# A minibinder against a gamma-glutamylcyclotransferase family protein

The surface we are looking at belongs to a gamma-glutamylcyclotransferase family protein from Methylococcaceae. It is a stretch of helices flanked by loops, with aromatic and aliphatic side chains set among polar ones. A 63-residue minibinder covers it with a helix, two strands and nearby loops.

Here is the target: MSRTYKIFAYGSLINQNSLTRTVPEARNIMPVKTRGLKRVFNLASTYRYDEQHQAPVCVLNAEVTDPAHVMNGICFEMDEQSLDRLLARESGYDFCPITAFGYYDETEIINAYYFKARDFEPYRYLSSSKAQAHYLNLCLSGCSVFGQPFMDDFISSTSFWDIDQDGQKAIWQEHF

And here is our starting binder: MRLSEKFQKQLQELMDVIENDKDPNGNELEELLPQQRKDKDGRKLYRFTFRFSDGKVIEISDD

Co-folded model of the target and the binder:
Amino acid sequence: MSRTYKIFAYGSLINQNSLTRTVPEARNIMPVKTRGLKRVFNLASTYRYDEQHQAPVCVLNAEVTDPAHVMNGICFEMDEQSLDRLLARESGYDFCPITAFGYYDETEIINAYYFKARDFEPYRYLSSSKAQAHYLNLCLSGCSVFGQPFMDDFISSTSFWDIDQDGQKAIWQEHF
Amino acid sequence: MRLSEKFQKQLQELMDVIENDKDPNGNELEELLPQQRKDKDGRKLYRFTFRFSDGKVIEISDD
Repeated sequence: MSRTYKIFAYGSLINQNSLTRTVPEARNIMPVKTRGLKRVFNLASTYRYDEQHQAPVCVLNAEVTDPAHVMNGICFEMDEQSLDRLLARESGYDFCPITAFGYYDETEIINAYYFKARDFEPYRYLSSSKAQAHYLNLCLSGCSVFGQPFMDDFISSTSFWDIDQDGQKAIWQEHF
Repeated sequence: MRLSEKFQKQLQELMDVIENDKDPNGNELEELLPQQRKDKDGRKLYRFTFRFSDGKVIEISDD
């Protein structure tokens, strides 16, 4: 009998079309929350690429943070063979245990795993990039399936660059 | 609820347009720029800027 794994997804795999393309055997998809992780746009993709800018797309990563911090996402189940394919796609990640809770019922406890990027240089969200826009739209579209409060939680638990205080546009304009 | 009702409504309406209107004129989403800042009280505010292939720019702000 093949082993099964429960996976916590916090980025593009929240989108069920993207999930089905990546893990066709994914099942038992449910909205969840975690504690102690934050969602951050800080990672260069190893496979999503913006041909116009000749640059990787910036993708979401999960980082360990304050245990009181809540981050939403989904959990799904897959077999070990599907896990091997997913790990090959996510080769720059550690496969880490995490306890998740049902989004609507926190007494629903799920012992899952998530992908955490390791040993990377912080990368920034691309401006004027169709590929970058499609990635974020994919994530938001995936969230909307689970309702407006879920999408609000996704946005409010994600770290974006500050337009007024971080000098984001000045630095960004120098590179693009 | 972290985001204003106005921001939430505008975002959902715009996402519905993007999903349902593969514009016959070929207008597609070309930029989605998410931005955040803090006001003087430390509250996070969000601004999403959408740009389409026909040059139309729509900005939604949480204020």

Every structure is computed, and every verdict on binding comes from assessing those predicted interfaces, with nothing measured. We compare each mutant with the best design so far, which we call the reference. Substitutions are always in the binder.

## L32M and R51Y

Versus the reference, the L32M and R51Y mutant is probably a far weaker binder. Binder L32, on the first strand, makes a backbone hydrogen bond to target Y125 and lies against target A133, L136 and N137. Binder R51 only grazes target S128. The mutant has no reliable placement. Flexible methionine may fill leucine's site poorly, though we cannot separate the two substitutions.

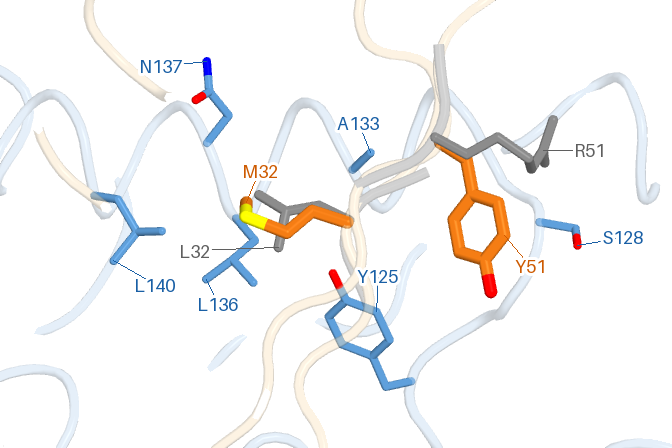
L32M and R51Y near target Y125, S128, A133 and L136, with old side chains gray, new ones orange and target residues blue. The close-ups each come from a single predicted structure, whose polar contacts are dashed; the text follows the consensus of the predictions, so the two can differ.

## E30Q and R37E

It would seem that E30Q with R37E leaves predicted affinity much lower. Both sit on the first strand, where binder E30 bonds backbone to backbone with target K130 and binder R37 brushes target D162 and D164. No dependable complex emerges. Glutamine could keep a backbone bond, so repulsion between the new E37 and those aspartates is one plausible cause.

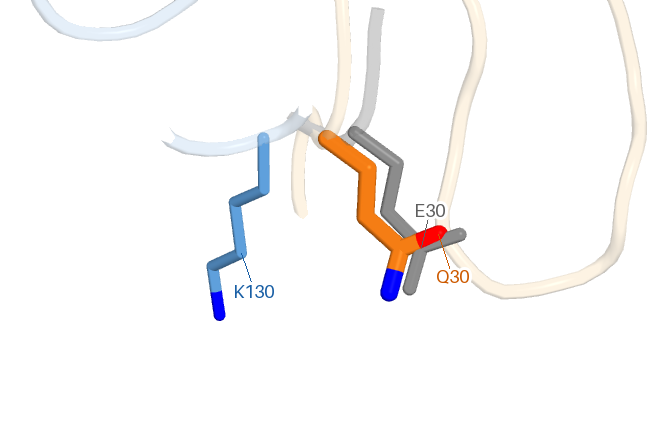
E30Q beside target K130.

## M15N and R37I

Next, M15N and R37I, which sharply weaken predicted binding. Binder M15 reaches from the helix to target L140, S141 and M151, and the mutant's position becomes uncertain. Short, polar asparagine probably suits that largely oily patch badly, while isoleucine removes a positive charge near target D162 and D164.

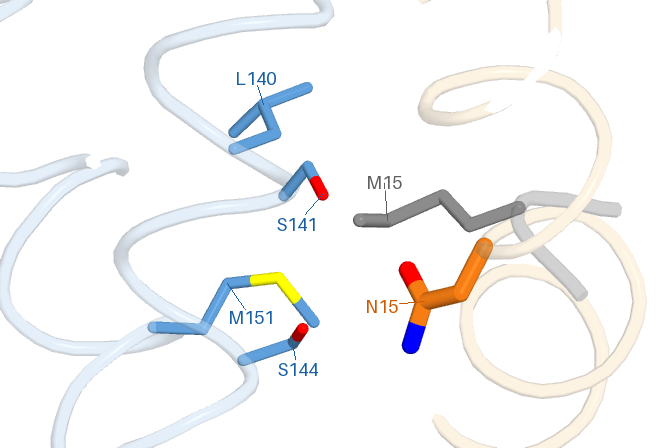
M15N among target L140, S141, S144 and M151.

## E30Y and E31T

The model says E30Y with E31T greatly weakens the interface. Binder E30 holds the backbone of target K130, and binder E31 rests on target S128 and hydrogen-bonds to its backbone. The mutant finds no convincing fit. Threonine may be too short to replace E31, and two negative charges disappear near a target lysine.

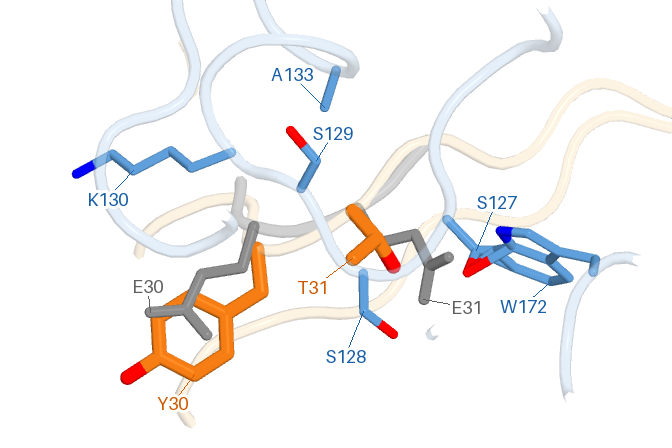
E30Y and E31T along target S127, S128, S129 and K130.

## L33K and P34E

L33K and P34E are expected to make the design bind far worse. In the first strand, binder L33 leans on target Y125, and binder P34 nestles among target Y125, L136 and F160. We get no trustworthy arrangement afterward. Two charges now face hydrophobic surface, where shedding their water is likely to be costly.

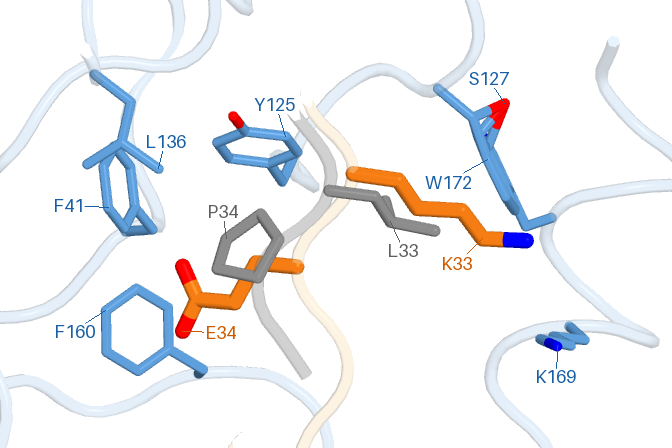
P34E and L33K near target Y125, L136 and F160.

## E28M and F48Y

Against the reference, the E28M and F48Y mutant probably binds much more weakly. Binder E28, in a loop, forms a salt bridge with target K130, and binder F48, on the second strand, meets target I155. The model cannot place this mutant with confidence. Methionine cannot form that bridge, and tyrosine brings a hydroxyl to a nonpolar contact, so either could be responsible.

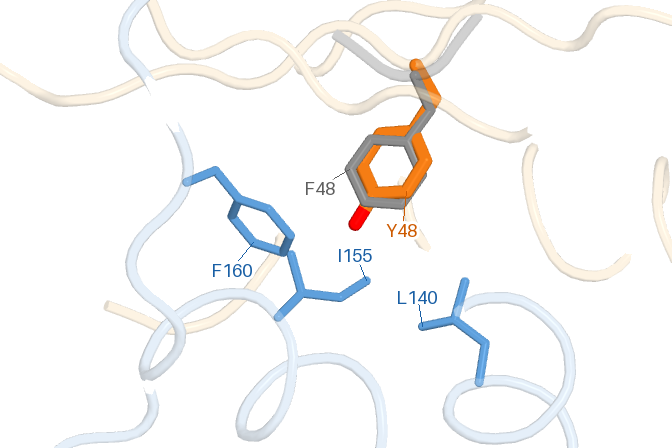
F48Y near target L140, I155 and F160.

## L29M and E31P

L29M with E31P appears to leave predicted affinity far lower. Binder L29 sits in a loop against target A133 and N137, just before E31 and its hydrogen bond to target S128. No settled binding mode remains. Proline has no side-chain partner for that bond and may distort the strand, making it the likelier suspect.

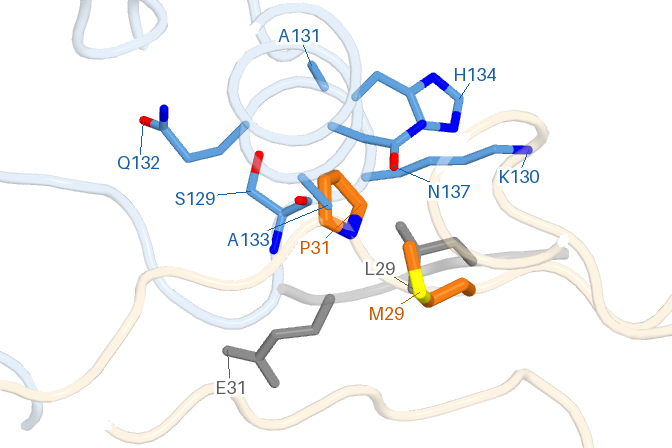
E31P and L29M near target S129, K130, A133 and N137.

## L3M and E30T

Now L3M and E30T, which strengthen predicted binding. In the opening loop, binder M3 keeps leucine's contacts with target D152 and I155 and adds a backbone hydrogen bond to D152. Binder T30 retains the backbone bond to target K130 and gains one to S129. Threonine favors extended strands, which may help, but both positions gain a bond and neither can claim the credit. This mutant becomes the reference.

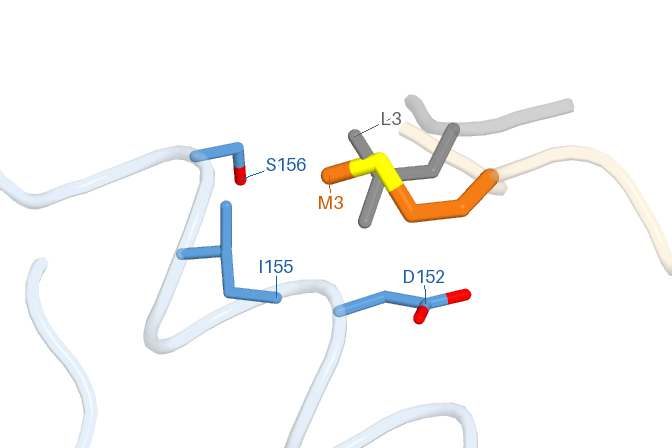
L3M beside target D152, I155 and S156.

## M3H and L32Y

In the model, M3H and L32Y severely weaken the interface. Binder M3 lies against target D152 and I155, and binder L32 against target A133 and L136. With two rings in their place, the docking is unresolved. Tyrosine may crowd a site suited to leucine, and histidine is a more polar neighbor for target I155.

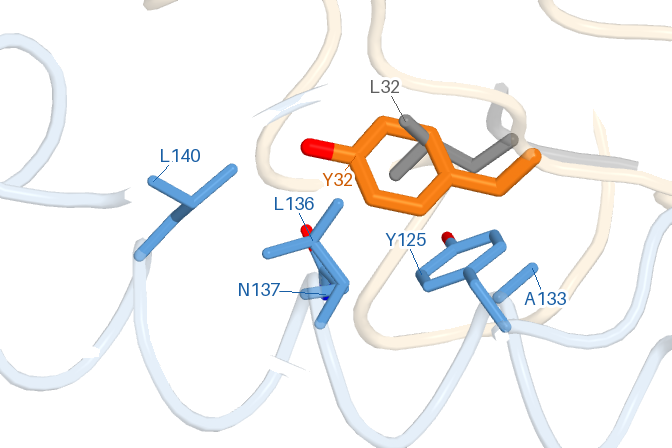
L32Y among target Y125, A133, L136 and N137.

## D21G and L32S

With D21G and L32S, we expect the design to bind much worse. Binder D21, in a loop, has no persistent target contact, whereas binder L32 covers target A133 and L136. The prediction offers no firm placement. Serine probably leaves that surface uncovered, which would fit a need for leucine's particular size and shape.

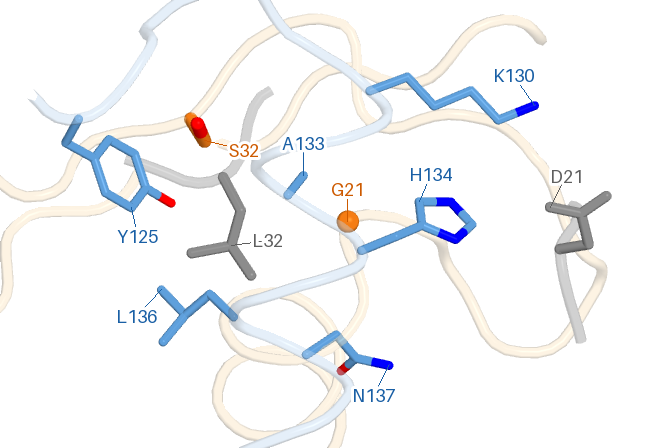
L32S and D21G near target Y125, A133, H134, L136 and N137.

## E31Q and F48S

Compared with the reference, E31Q with F48S probably gives a far weaker binder. Binder E31 touches target S127 and S128, bonding to the latter's backbone, and binder F48 meets target I155. The mutant lacks a credible bound position. Glutamine preserves length and can still hydrogen-bond, so the greater damage may come from losing phenylalanine, which could also support the binder's own fold.

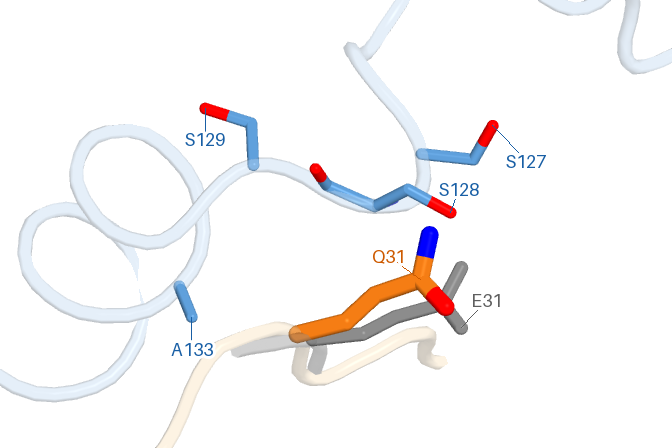
E31Q beside target S127, S128 and S129.

## M3L and P34I

It seems that M3L with P34I leaves predicted affinity much lower. Binder M3 contacts target D152 and I155, and binder P34 fits among target Y125, L136 and F160. No reliable complex forms in the prediction. Leucine already occupied position 3 at the start, so suspicion falls on P34I. Isoleucine is hydrophobic too, which suggests that proline's compact ring or backbone constraint matters.

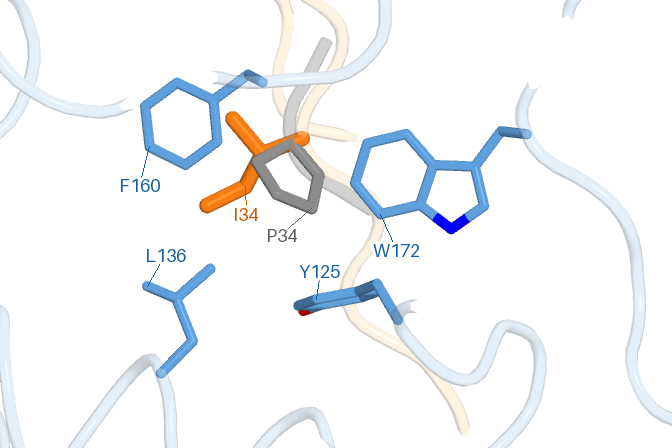
P34I among target Y125, L136, F160 and W172.

## Q8Y and L32K

Then Q8Y and L32K, which greatly weaken predicted binding. From the helix, binder Q8 touches target Q148 and hydrogen-bonds to target D152, while binder L32 covers target A133 and L136. The mutant's placement is again doubtful. Tyrosine may disrupt the polar contact, and lysine brings charge to a hydrophobic site.

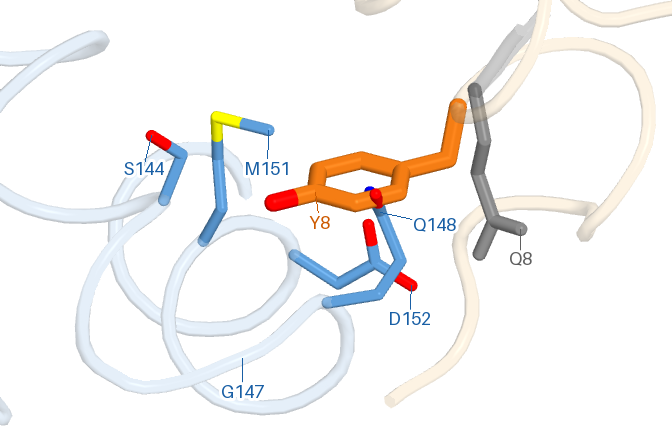
Q8Y near target Q148, M151 and D152.

## I18A and Y46E

The model says I18A and Y46E weaken the interface. Binder I18, on the helix, rests against target N137, which alanine hardly reaches. On the second strand, binder Y46 spans target I155 and F160, and glutamate keeps only I155. The binder also shifts. Both substitutions remove nonpolar bulk, a plausible reason for the decline.

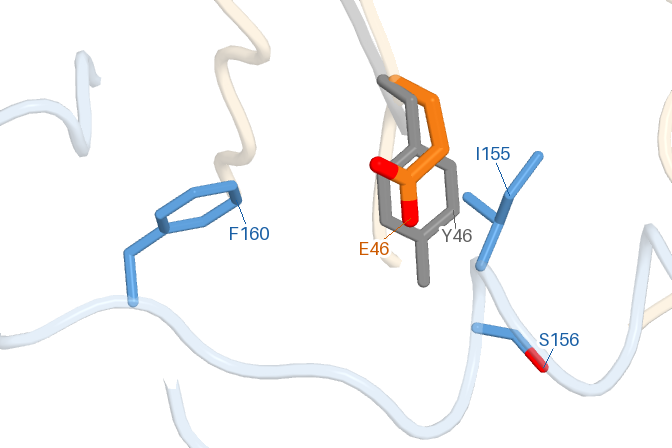
Y46E near target I155, S156 and F160.

## E19V and N25D

E19V and N25D are predicted to make the design bind better. On the helix, binder E19 skims target N137 and S141, and valine skims S141 and S144. Loop position 25 has no lasting target contact before or after.

The larger change is a shift of the binder. Its I18 gains a backbone hydrogen bond to target N137 and takes over target L140 and S141 from binder M15, while binder M3 loses its bond to target D152. The benefit may therefore be indirect. We carry both substitutions into the new reference.

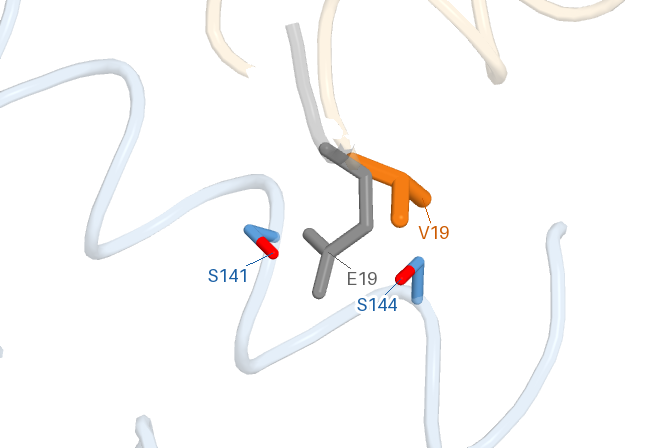
E19V beside target S141 and S144.

## I18L and Y46L

Versus the reference, the I18L and Y46L mutant is probably about as good a binder. Binder L18 loses isoleucine's hold on target L140 and S141 and only grazes N137. Binder L46 keeps target F160 but lets go of I155. New contacts may compensate: binder M1 makes a backbone hydrogen bond to target S156, binder L33 reaches target S127, and binder Q35 meets target W172. The reference stays.

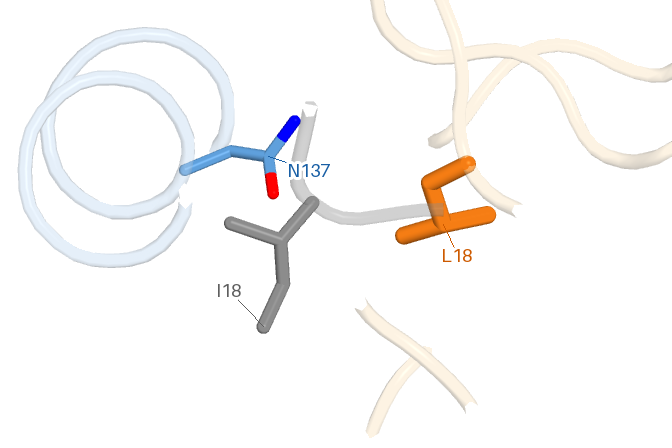
I18L beside target N137.

## L29M and Q36N

L29M with Q36N would seem to leave predicted affinity about where it was. Binder M29 keeps target N137 but loses A133. On the first strand, binder Q36 touches target S159 and F160 and bonds to the latter's backbone, whereas shorter asparagine scarcely reaches F160.

Binder L33 gains target S127, but binder R37 and R47 lose target W172, and binder Y46 loses target F160. The contacts do not explain why these losses cost so little. We keep the reference, and this tolerance of L29M points further toward E31P in the earlier pair.

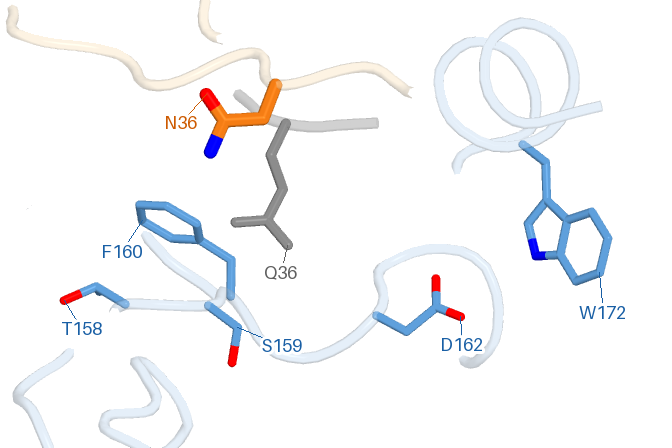
Q36N near target S159, F160 and W172.

## P34A and R47P

Here are P34A and R47P, which drastically weaken predicted binding. Binder P34 fills the space among target Y125, L136 and F160, and binder R47 lies against target W172. The model settles on no clear arrangement. Alanine lacks the ring that seems to suit position 34, and proline at 47 may disrupt the second strand.

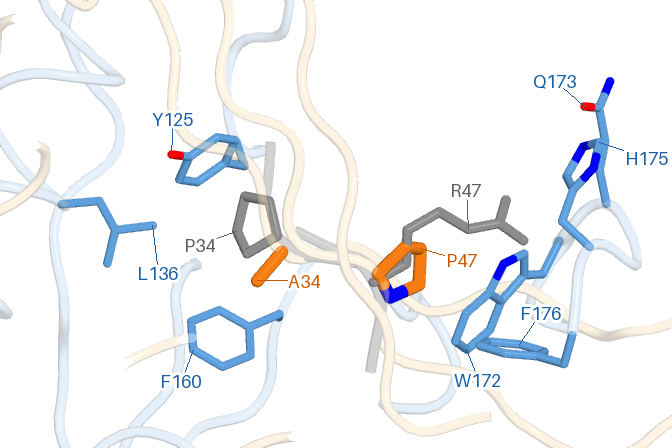
P34A and R47P near target Y125, L136, F160 and W172.

## M3L and D21G

The model says M3L and D21G strengthen the interface. Binder L3 keeps target D152 and I155 and adds S156. Binder D21 by now hydrogen-bonds to target H134 and N137, and glycine gives up both bonds, retaining only a faint touch on N137.

Elsewhere, binder L33 gains target S127 and binder R47 gains target F176, while binder L29 loses target A133 and binder Q36 stops resting on target F160. Glycine may let the loop relax, though the contacts give no clear explanation. This mutant becomes the reference, and it suggests that P34I and L32S drove the earlier declines involving M3L and D21G.

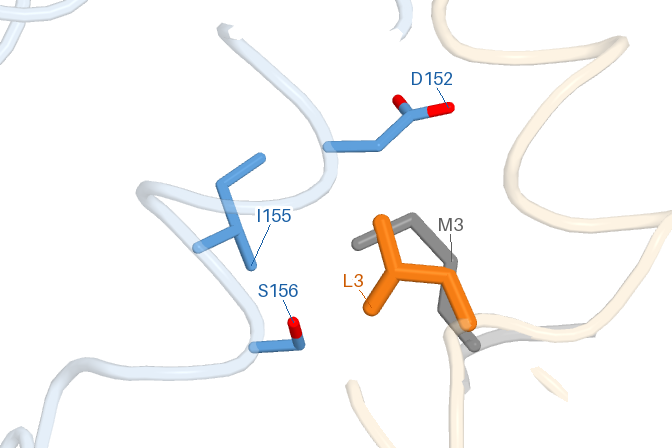
M3L beside target D152, I155 and S156.

## What this target wants

That reference is our best design overall, with a confidently modelled interface and predicted binding far better than at the start. It carries E19V, D21G, N25D and E30T, with position 3 back to leucine.

Its sequence is: MRLSEKFQKQLQELMDVIVNGKDPDGNELTELLPQQRKDKDGRKLYRFTFRFSDGKVIEISDD

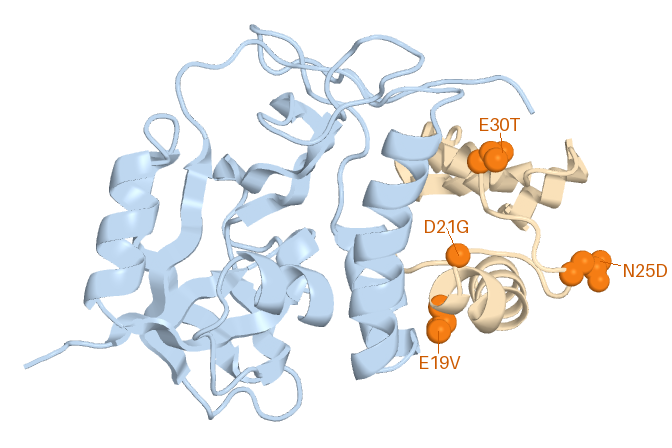
The final complex, with the target pale blue, the binder pale orange and side chains that differ from the start as orange spheres.

The predictions favor a first strand that hydrogen-bonds to the target's backbone: binder T30 to target K130, E31 to S128, and Q36 to F160, although that last bond seems dispensable. They favor glutamate at binder position 28 for its salt bridge to target K130. They also favor leucine at 32 and proline at 34, against the patch formed by target Y125, A133, L136 and F160. Every mutant altering either position loses heavily, though always with a second substitution present.

Around target L140, M151 and I155, the predictions favor hydrophobic side chains at binder positions 3, 11, 15 and 18. Binder Y46 and F48 add aromatic cover over target I155 and F160. There appears to be room for leucine at 18 and 46, and for methionine at 29.

The predictions argue against charged or small polar residues on these hydrophobic contacts, new prolines in the strands, and perhaps an acid at binder position 37, near target D162 and D164. They leave the most scope at positions 19, 21 and 25, where changes with little direct contact accompany a better modelled fit.